Designing a nanobody against TusB

A helix-borne tryptophan is the landmark of this site on TusB, a sulfurtransferase complex subunit from Gammaproteobacteria. Every structure and binding outcome here comes from computation rather than measurement.

The target sequence: MAVLHILSNPDAAASCLASMADGDALLILGDGAFALANLVPPERSGVIAQDALDRGIALSEGVDRLSYANFVEWVVAYRSSVSWT

The starting nanobody: DVQLQASGGGSVQAGGSLRLSCVASQNTFGIIDMGWYRQVPGSQRERVALIMLAYKAYAGSVEGRFTISRDNAKNSIYLQMNNLKPEDSAVYYCRAQLDGDYWGQGTQVTVSS

Modelled complex:
Amino acid sequence: MAVLHILSNPDAAASCLASMADGDALLILGDGAFALANLVPPERSGVIAQDALDRGIALSEGVDRLSYANFVEWVVAYRSSVSWT
Amino acid sequence: DVQLQASGGGSVQAGGSLRLSCVASQNTFGIIDMGWYRQVPGSQRERVALIMLAYKAYAGSVEGRFTISRDNAKNSIYLQMNNLKPEDSAVYYCRAQLDGDYWGQGTQVTVSS
Repeated sequence: MAVLHILSNPDAAASCLASMADGDALLILGDGAFALANLVPPERSGVIAQDALDRGIALSEGVDRLSYANFVEWVVAYRSSVSWT
Repeated sequence: DVQLQASGGGSVQAGGSLRLSCVASQNTFGIIDMGWYRQVPGSQRERVALIMLAYKAYAGSVEGRFTISRDNAKNSIYLQMNNLKPEDSAVYYCRAQLDGDYWGQGTQVTVSS
């Protein structure tokens, strides 16, 4: 079963990525956006665009740009989620 | 297991349009996402478009020209491809994610200049 990994703490990024299985998705929000400078995004990756912009973080091609409404839809679509705070 | 049948490919001149269809063997309700990928021989498959409920994403190279849509009553997704370019020539594969990844056999799109 696919799991949505929600990353809000950039210090947890390495543990989060190591825990992801094939088919899992990564969703980055809040301060998690600071991890974008130092991670290779998984195939299914998104970031709350406003959170990245508020922190001065450039949005890369490997990560989908999400609104908060898009975030809610991802949470609904993935029945299981794990928060990395 | 979900079986995916893609159709609607063909040959068209640059600037033309095609509409791809993908029919799933089972109700698509509860699928996390579906999408279209394409592959040119010797290259990796690339994501063209993805759809969840209302969320849609497109590859930058096709944004504004391609539109993905979903019809759950028909267990189908569609890719409307407008203003086609020779670089859009590829085999297009339909994909669904549920308890795993399921792929259709693909449909050839050929765009001549």

Numbering runs sequentially along each chain, without an antibody scheme. The landmark, W74, lies in a helical surface with target N70, E73, V76, A77 and Y78, near strands carrying R44, D64 and L66. At the start, the binder's CDR2 rests against this surface, while its D33 and R47 form salt bridges with target R44 and D64, respectively. All substitutions are in the binder, and each design is compared with the parent sequence, the best so far.

1. What happens to binding in the L50H/A57L variant? It likely goes down. In the parent sequence, these CDR2 residues only graze the target, L50 at R44 and A57 at D64. The variant has no reliable docking position, so these marginal sites may be less free to change than they look. Neither substitution is kept.

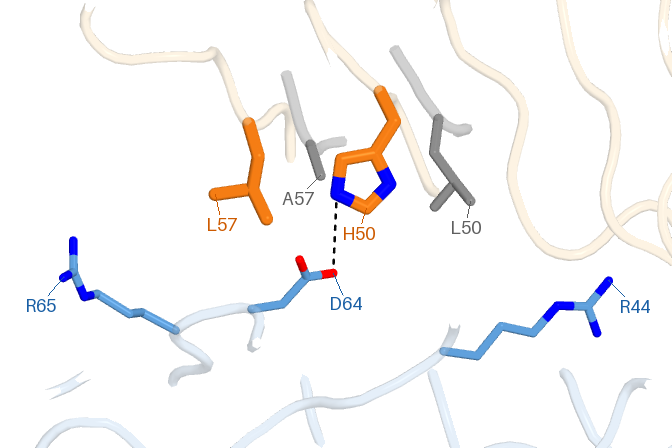
L50H/A57L near target R44, D64 and R65, with old side chains gray, new ones orange and target residues blue. The close-ups each come from a single predicted structure, whose polar contacts are dashed; the text follows the consensus of the predictions, so the two can differ.

2. Could D33Y/L50E/A54Q/Q97W weaken the interaction with the target? Yes, it likely weakens it greatly, and no dependable complex emerges. Tyrosine cannot reproduce the salt bridge from CDR1's D33 to target R44, and a bulky tryptophan replaces the CDR3 glutamine that hydrogen-bonds to the backbone of target G23. Either could be costly, as could the CDR2 changes, and the parent sequence stays.

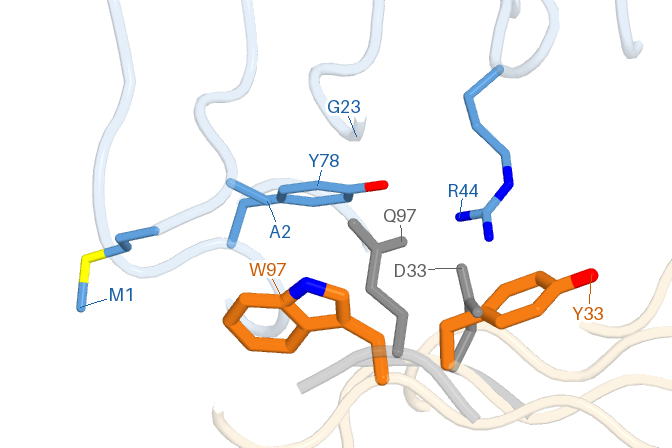
Q97W and D33Y overlaid on the parent's pose, near target G23, R44 and Y78.

3. Does M52K/Y55D weaken or strengthen the binder's grip? It is predicted to weaken it sharply. In the parent sequence, M52 lies against target E73 and W74, while Y55 covers L66, N70 and W74 and hydrogen-bonds to D64. Aspartate would remove that ring and bring negative charge toward D64, which may help explain why the variant finds no convincing fit. It is dropped.

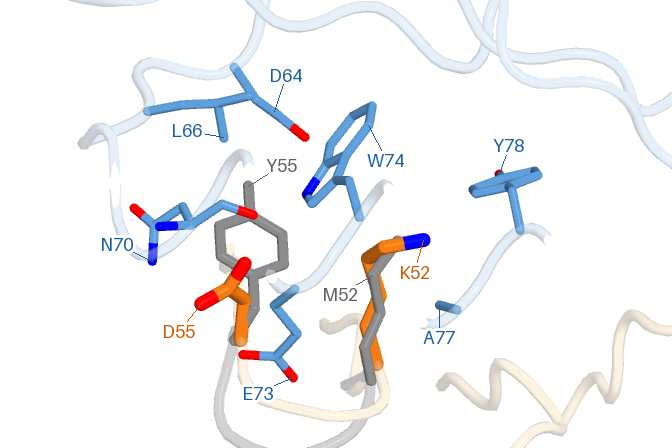
Y55D and M52K overlaid on the parent's pose, near target D64, E73 and W74.

4. How does binding change with D33W/M52I/Y55I/Q97Y? It likely falls steeply, with the binder's placement left uncertain. Isoleucine keeps positions 52 and 55 hydrophobic, but its branched shape differs from both flexible methionine and flat tyrosine. The acid that pairs with target R44 also goes, so no single cause can be isolated. The parent sequence is unchanged.

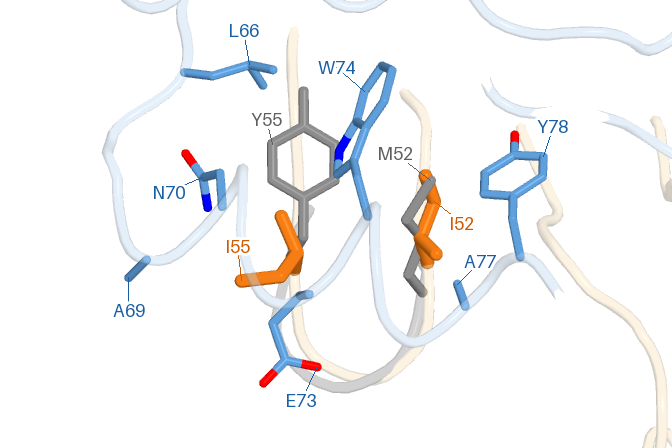
Y55I and M52I near target L66, N70, E73 and W74.

5. Could L53R weaken the interaction? Unlikely; it should strengthen it. This CDR2 position keeps its backbone hydrogen bond to target E73, though it loses the leucine's packing there. Elsewhere, binder L50 settles against target R44, and binder R95 is no longer close to that like charge. A positive residue plausibly suits the area around E73, but no salt bridge appears, so the benefit may be indirect. L53R is carried forward.

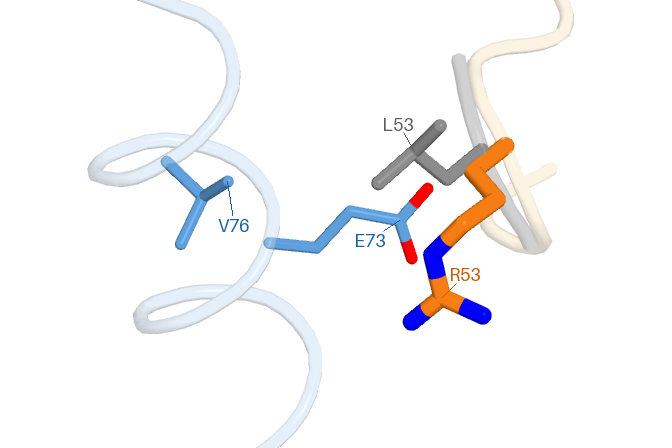
L53R beside target E73 and V76.

6. Does A57K loosen or tighten the hold on TusB? In the prediction, it loosens it. Where alanine hardly reaches target D64, lysine lies against it and forms a salt bridge. However, binder R95 returns to the vicinity of target R44, and that repulsion may offset the gain. Binder R47 also already pairs with D64 in the starting design, so another partner may add little. A57 stays.

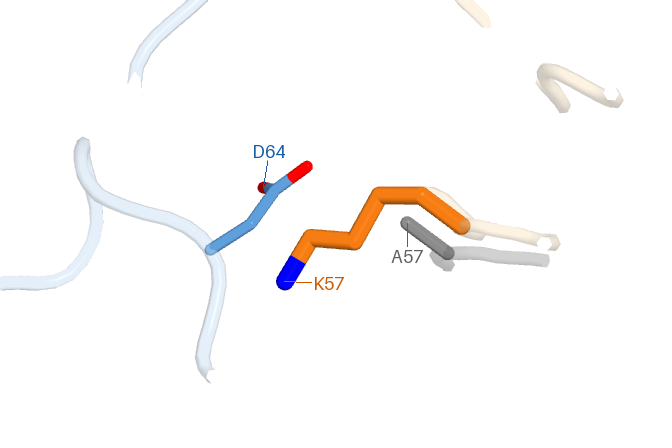
A57K beside target D64.

7. What happens to binding in the Y55F/Q97L variant? It likely drops a long way, and the model cannot place the binder with assurance. Phenylalanine lacks the hydroxyl that bonds to target D64, and leucine lacks the amide that bonds to the backbone of target G23. Losing both may matter in this background, but the pair does not show what either does alone. It is set aside.

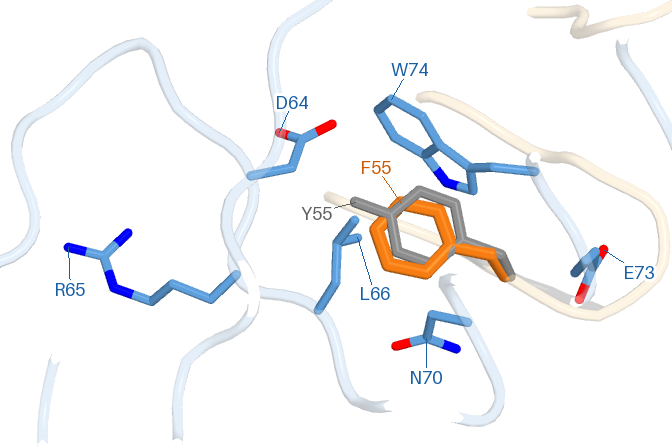
Y55F overlaid on the parent's pose, near target D64, L66, N70 and W74.

8. Could M52D/Y55H weaken the interaction with the target? Yes, it likely weakens it severely. Aspartate would put a short, negative side chain where methionine touches target E73 and W74, and histidine offers a smaller, more polar ring than tyrosine. No trustworthy arrangement results, which suggests that this patch needs more nonpolar surface. Neither substitution survives.

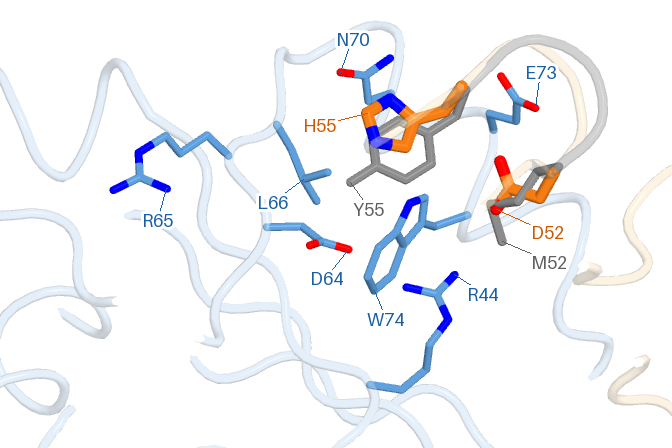
Y55H and M52D overlaid on the parent's pose, near target D64, E73 and W74.

9. Does A54E/Y55F weaken or strengthen the grip? It is expected to strengthen it. F55 gives up the hydrogen bond to target D64 but still lies against D64, L66, N70 and W74, so the hydroxyl appears dispensable here. E54 keeps the backbone hydrogen bond to target E73, which needs no particular side chain. No new contact accounts for the gain. Both substitutions join the parent sequence.

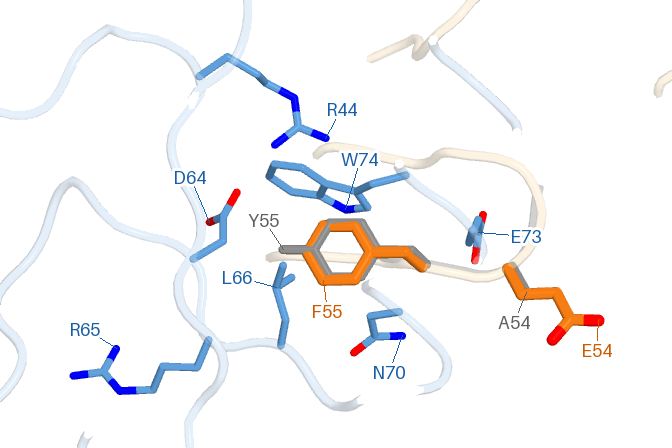
Y55F and A54E near target D64, L66, N70, E73 and W74.

10. What does M52R do to binding? It likely reduces it drastically. The methionine rests on target E73 and W74, and with arginine in its place no well-defined complex is found. This parent sequence apparently cannot accommodate the longer, charged side chain, though the contacts do not show why. M52 is retained.

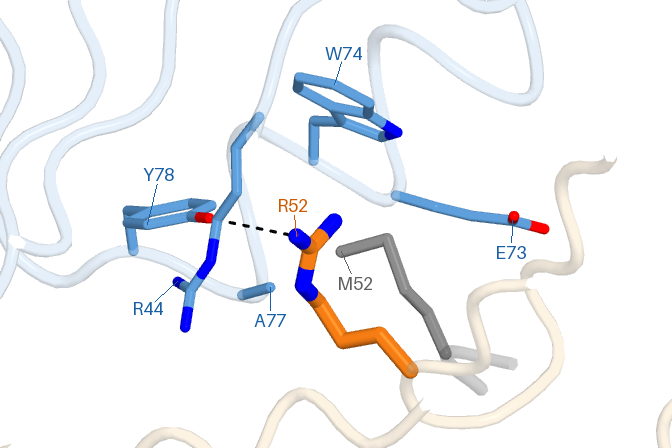
M52R near target R44, E73, W74 and Y78.

11. Could L98V/G100R weaken the interaction? Unlikely; it should improve it. Both positions are in CDR3, where V98, like the leucine, only brushes target A2, and position 100 has no lasting contact before or after. Binder D101 is no longer near the similarly charged target E43, so the benefit may come from a loop adjustment that eases repulsion. Both substitutions are carried forward.

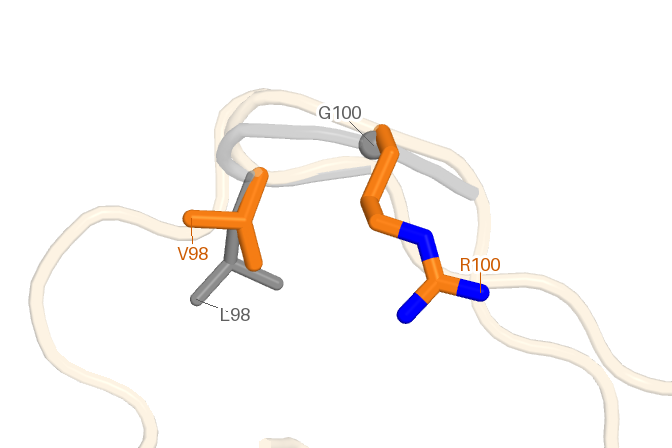
L98V and G100R, with no target residue near enough to draw.

12. Is the grip weaker or stronger with F29D/M52R? It is predicted to be much weaker. The binder docks differently, and neither new residue stays in touch with TusB. The faint contact between CDR1's F29 and target R79 disappears, as does the packing of M52 on target W74, probably the greater loss. The pair is not adopted.

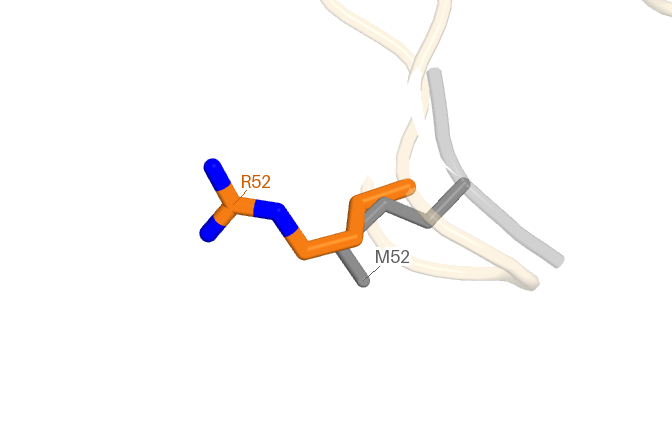
M52R with the parent laid onto the variant's pose, and no target residue near enough to draw.

13. What happens to binding in the I32F/R53M variant? It likely goes far down, with no credible docking. I32, in CDR1, fits against target A77 and Y78, where a phenyl ring may be too large. R53M also removes the positive charge introduced near target E73. Either could contribute, and the parent sequence stands.

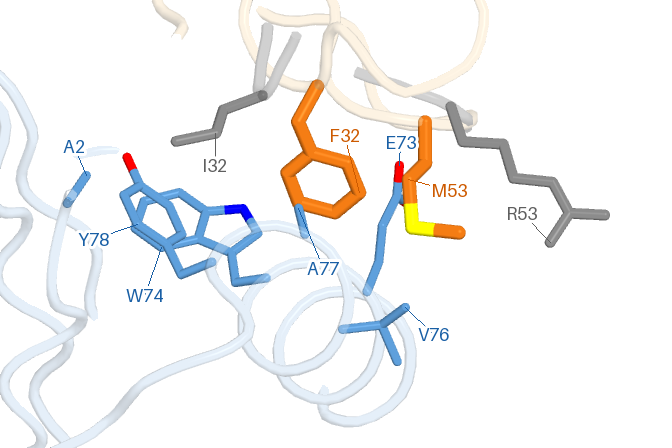
I32F and R53M overlaid on the parent's pose, near target E73, A77 and Y78.

14. Could D33Y/A57N weaken the interaction with the target? Yes, it likely weakens it substantially. Y33 lies against target R44 but cannot form the aspartate's salt bridge, while N57, like alanine, scarcely meets target D64. A new salt bridge between binder R95 and target E43 does not compensate. The lost pairing with R44 is the likeliest cause, and the variant is discarded.

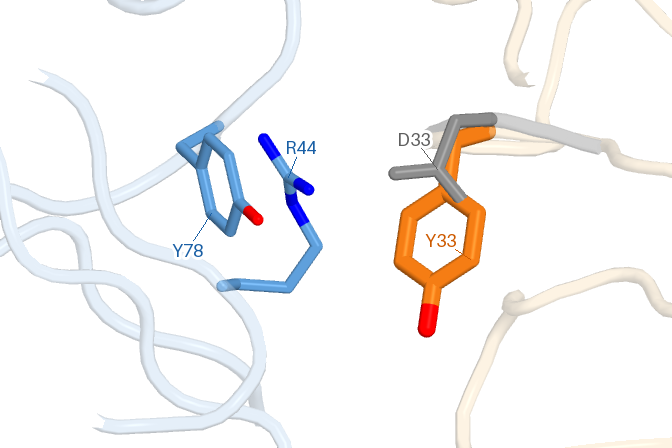
D33Y near target R44 and Y78.

15. Does F29D/M34E/M52R/Q97L weaken or strengthen the grip? It should strengthen it. R52 now stretches across target W74, A77 and Y78, despite nearing the positive R44, whereas methionine touches only W74. L97 trades the hydrogen bond to target G23 for packing on G23 and R44. Binder R53 gains a salt bridge with target E73 and lies against E73 and V76, although R53 and F55 lose their backbone bonds to E73. In CDR1, D29 and E34 have no stable target contact. The contrast with design 12 suggests that M34E, Q97L or both let the arginine fit. All four substitutions are kept.

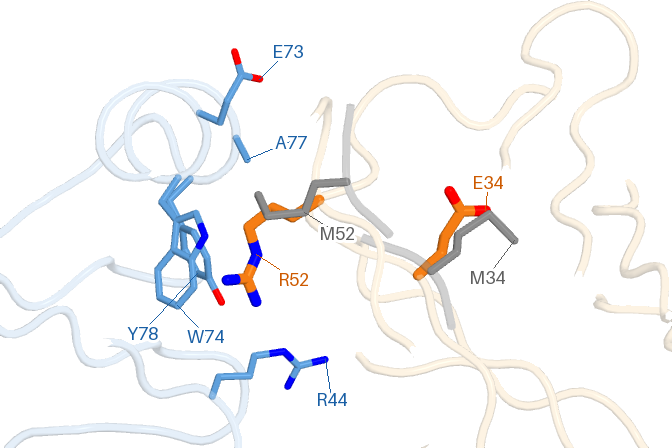
M52R and M34E, with target R44, E73, W74, A77 and Y78.

16. What happens to binding with F55W? It likely stays put. Tryptophan covers the same target residues as phenylalanine, D64, L66, N70 and W74, and also reaches E73. The site seems to have room for a larger ring without rewarding it, so F55 remains.

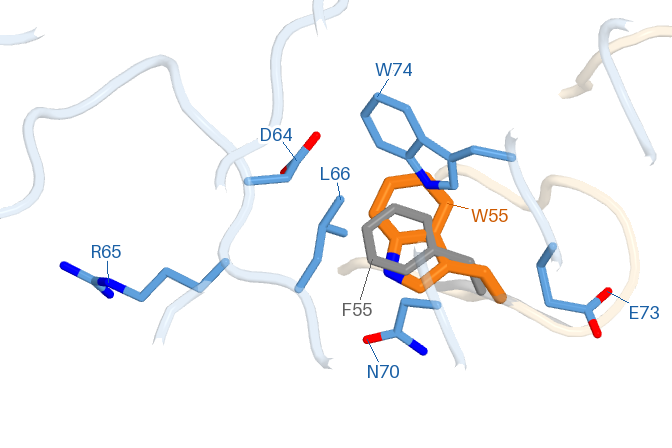
F55W near target D64, L66, N70, E73 and W74.

17. Could D33N/R52K/F55Y/R95F weaken the interaction? Yes, it likely weakens it greatly, leaving the binder's position unresolved. D33N and R95F remove the charges that pair with target R44 and E43, respectively, and lysine lacks arginine's flat end group for lying across the helix. Tyrosine at 55 works in earlier parents, making it a less likely cause, though none is isolated. The parent sequence is retained.

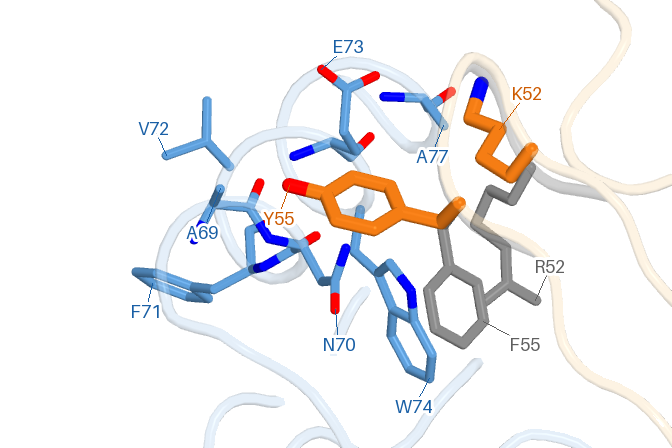
F55Y and R52K overlaid on the parent's pose, near target N70, E73, W74 and A77.

The best overall is design 15, carrying F29D/M34E/M52R/L53R/A54E/Y55F/Q97L/L98V/G100R. It has a confidently modelled interface and is predicted to bind far better than the starting nanobody.

Its sequence: DVQLQASGGGSVQAGGSLRLSCVASQNTDGIIDEGWYRQVPGSQRERVALIRREFKAYAGSVEGRFTISRDNAKNSIYLQMNNLKPEDSAVYYCRALVDRDYWGQGTQVTVSS

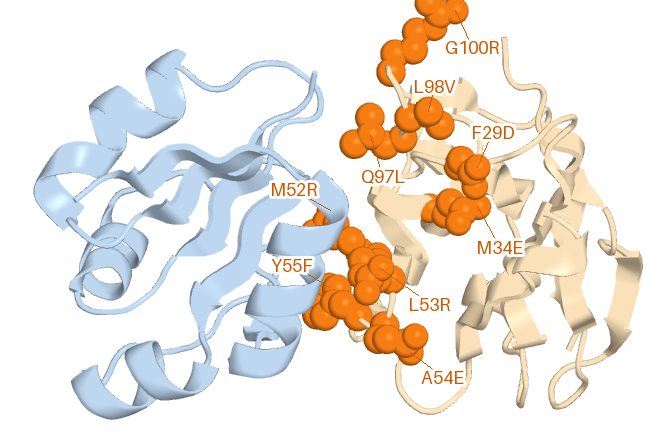
The final complex, with the target pale blue, the binder pale orange and side chains that differ from the start as orange spheres.

The predictions favor a binder that covers the helical surface around W74 and pairs with the surrounding charges. Binder position 55 suits a sizeable aromatic ring over target L66, N70 and W74, and I32 supplies aliphatic packing on target A77 and Y78. Position 52 suits a long side chain on target W74, either methionine or, in the final background, arginine. Target E73 is met by binder R53 and the backbone of E54, while binder L97 lies against target G23 and R44. Among the charges, binder D33 and D101 pair with target R44, and binder R47 with target D64. Binder R95 pairs with target E43, which also hydrogen-bonds to the framework's Y37.

The predictions argue against removing the acid at 33, putting small polar or aliphatic residues at 55, or enlarging I32, although each is tested only alongside other changes. They also discourage adding lysine at 57 for the sake of a salt bridge, and introducing M52R without the substitutions that accompany it in design 15.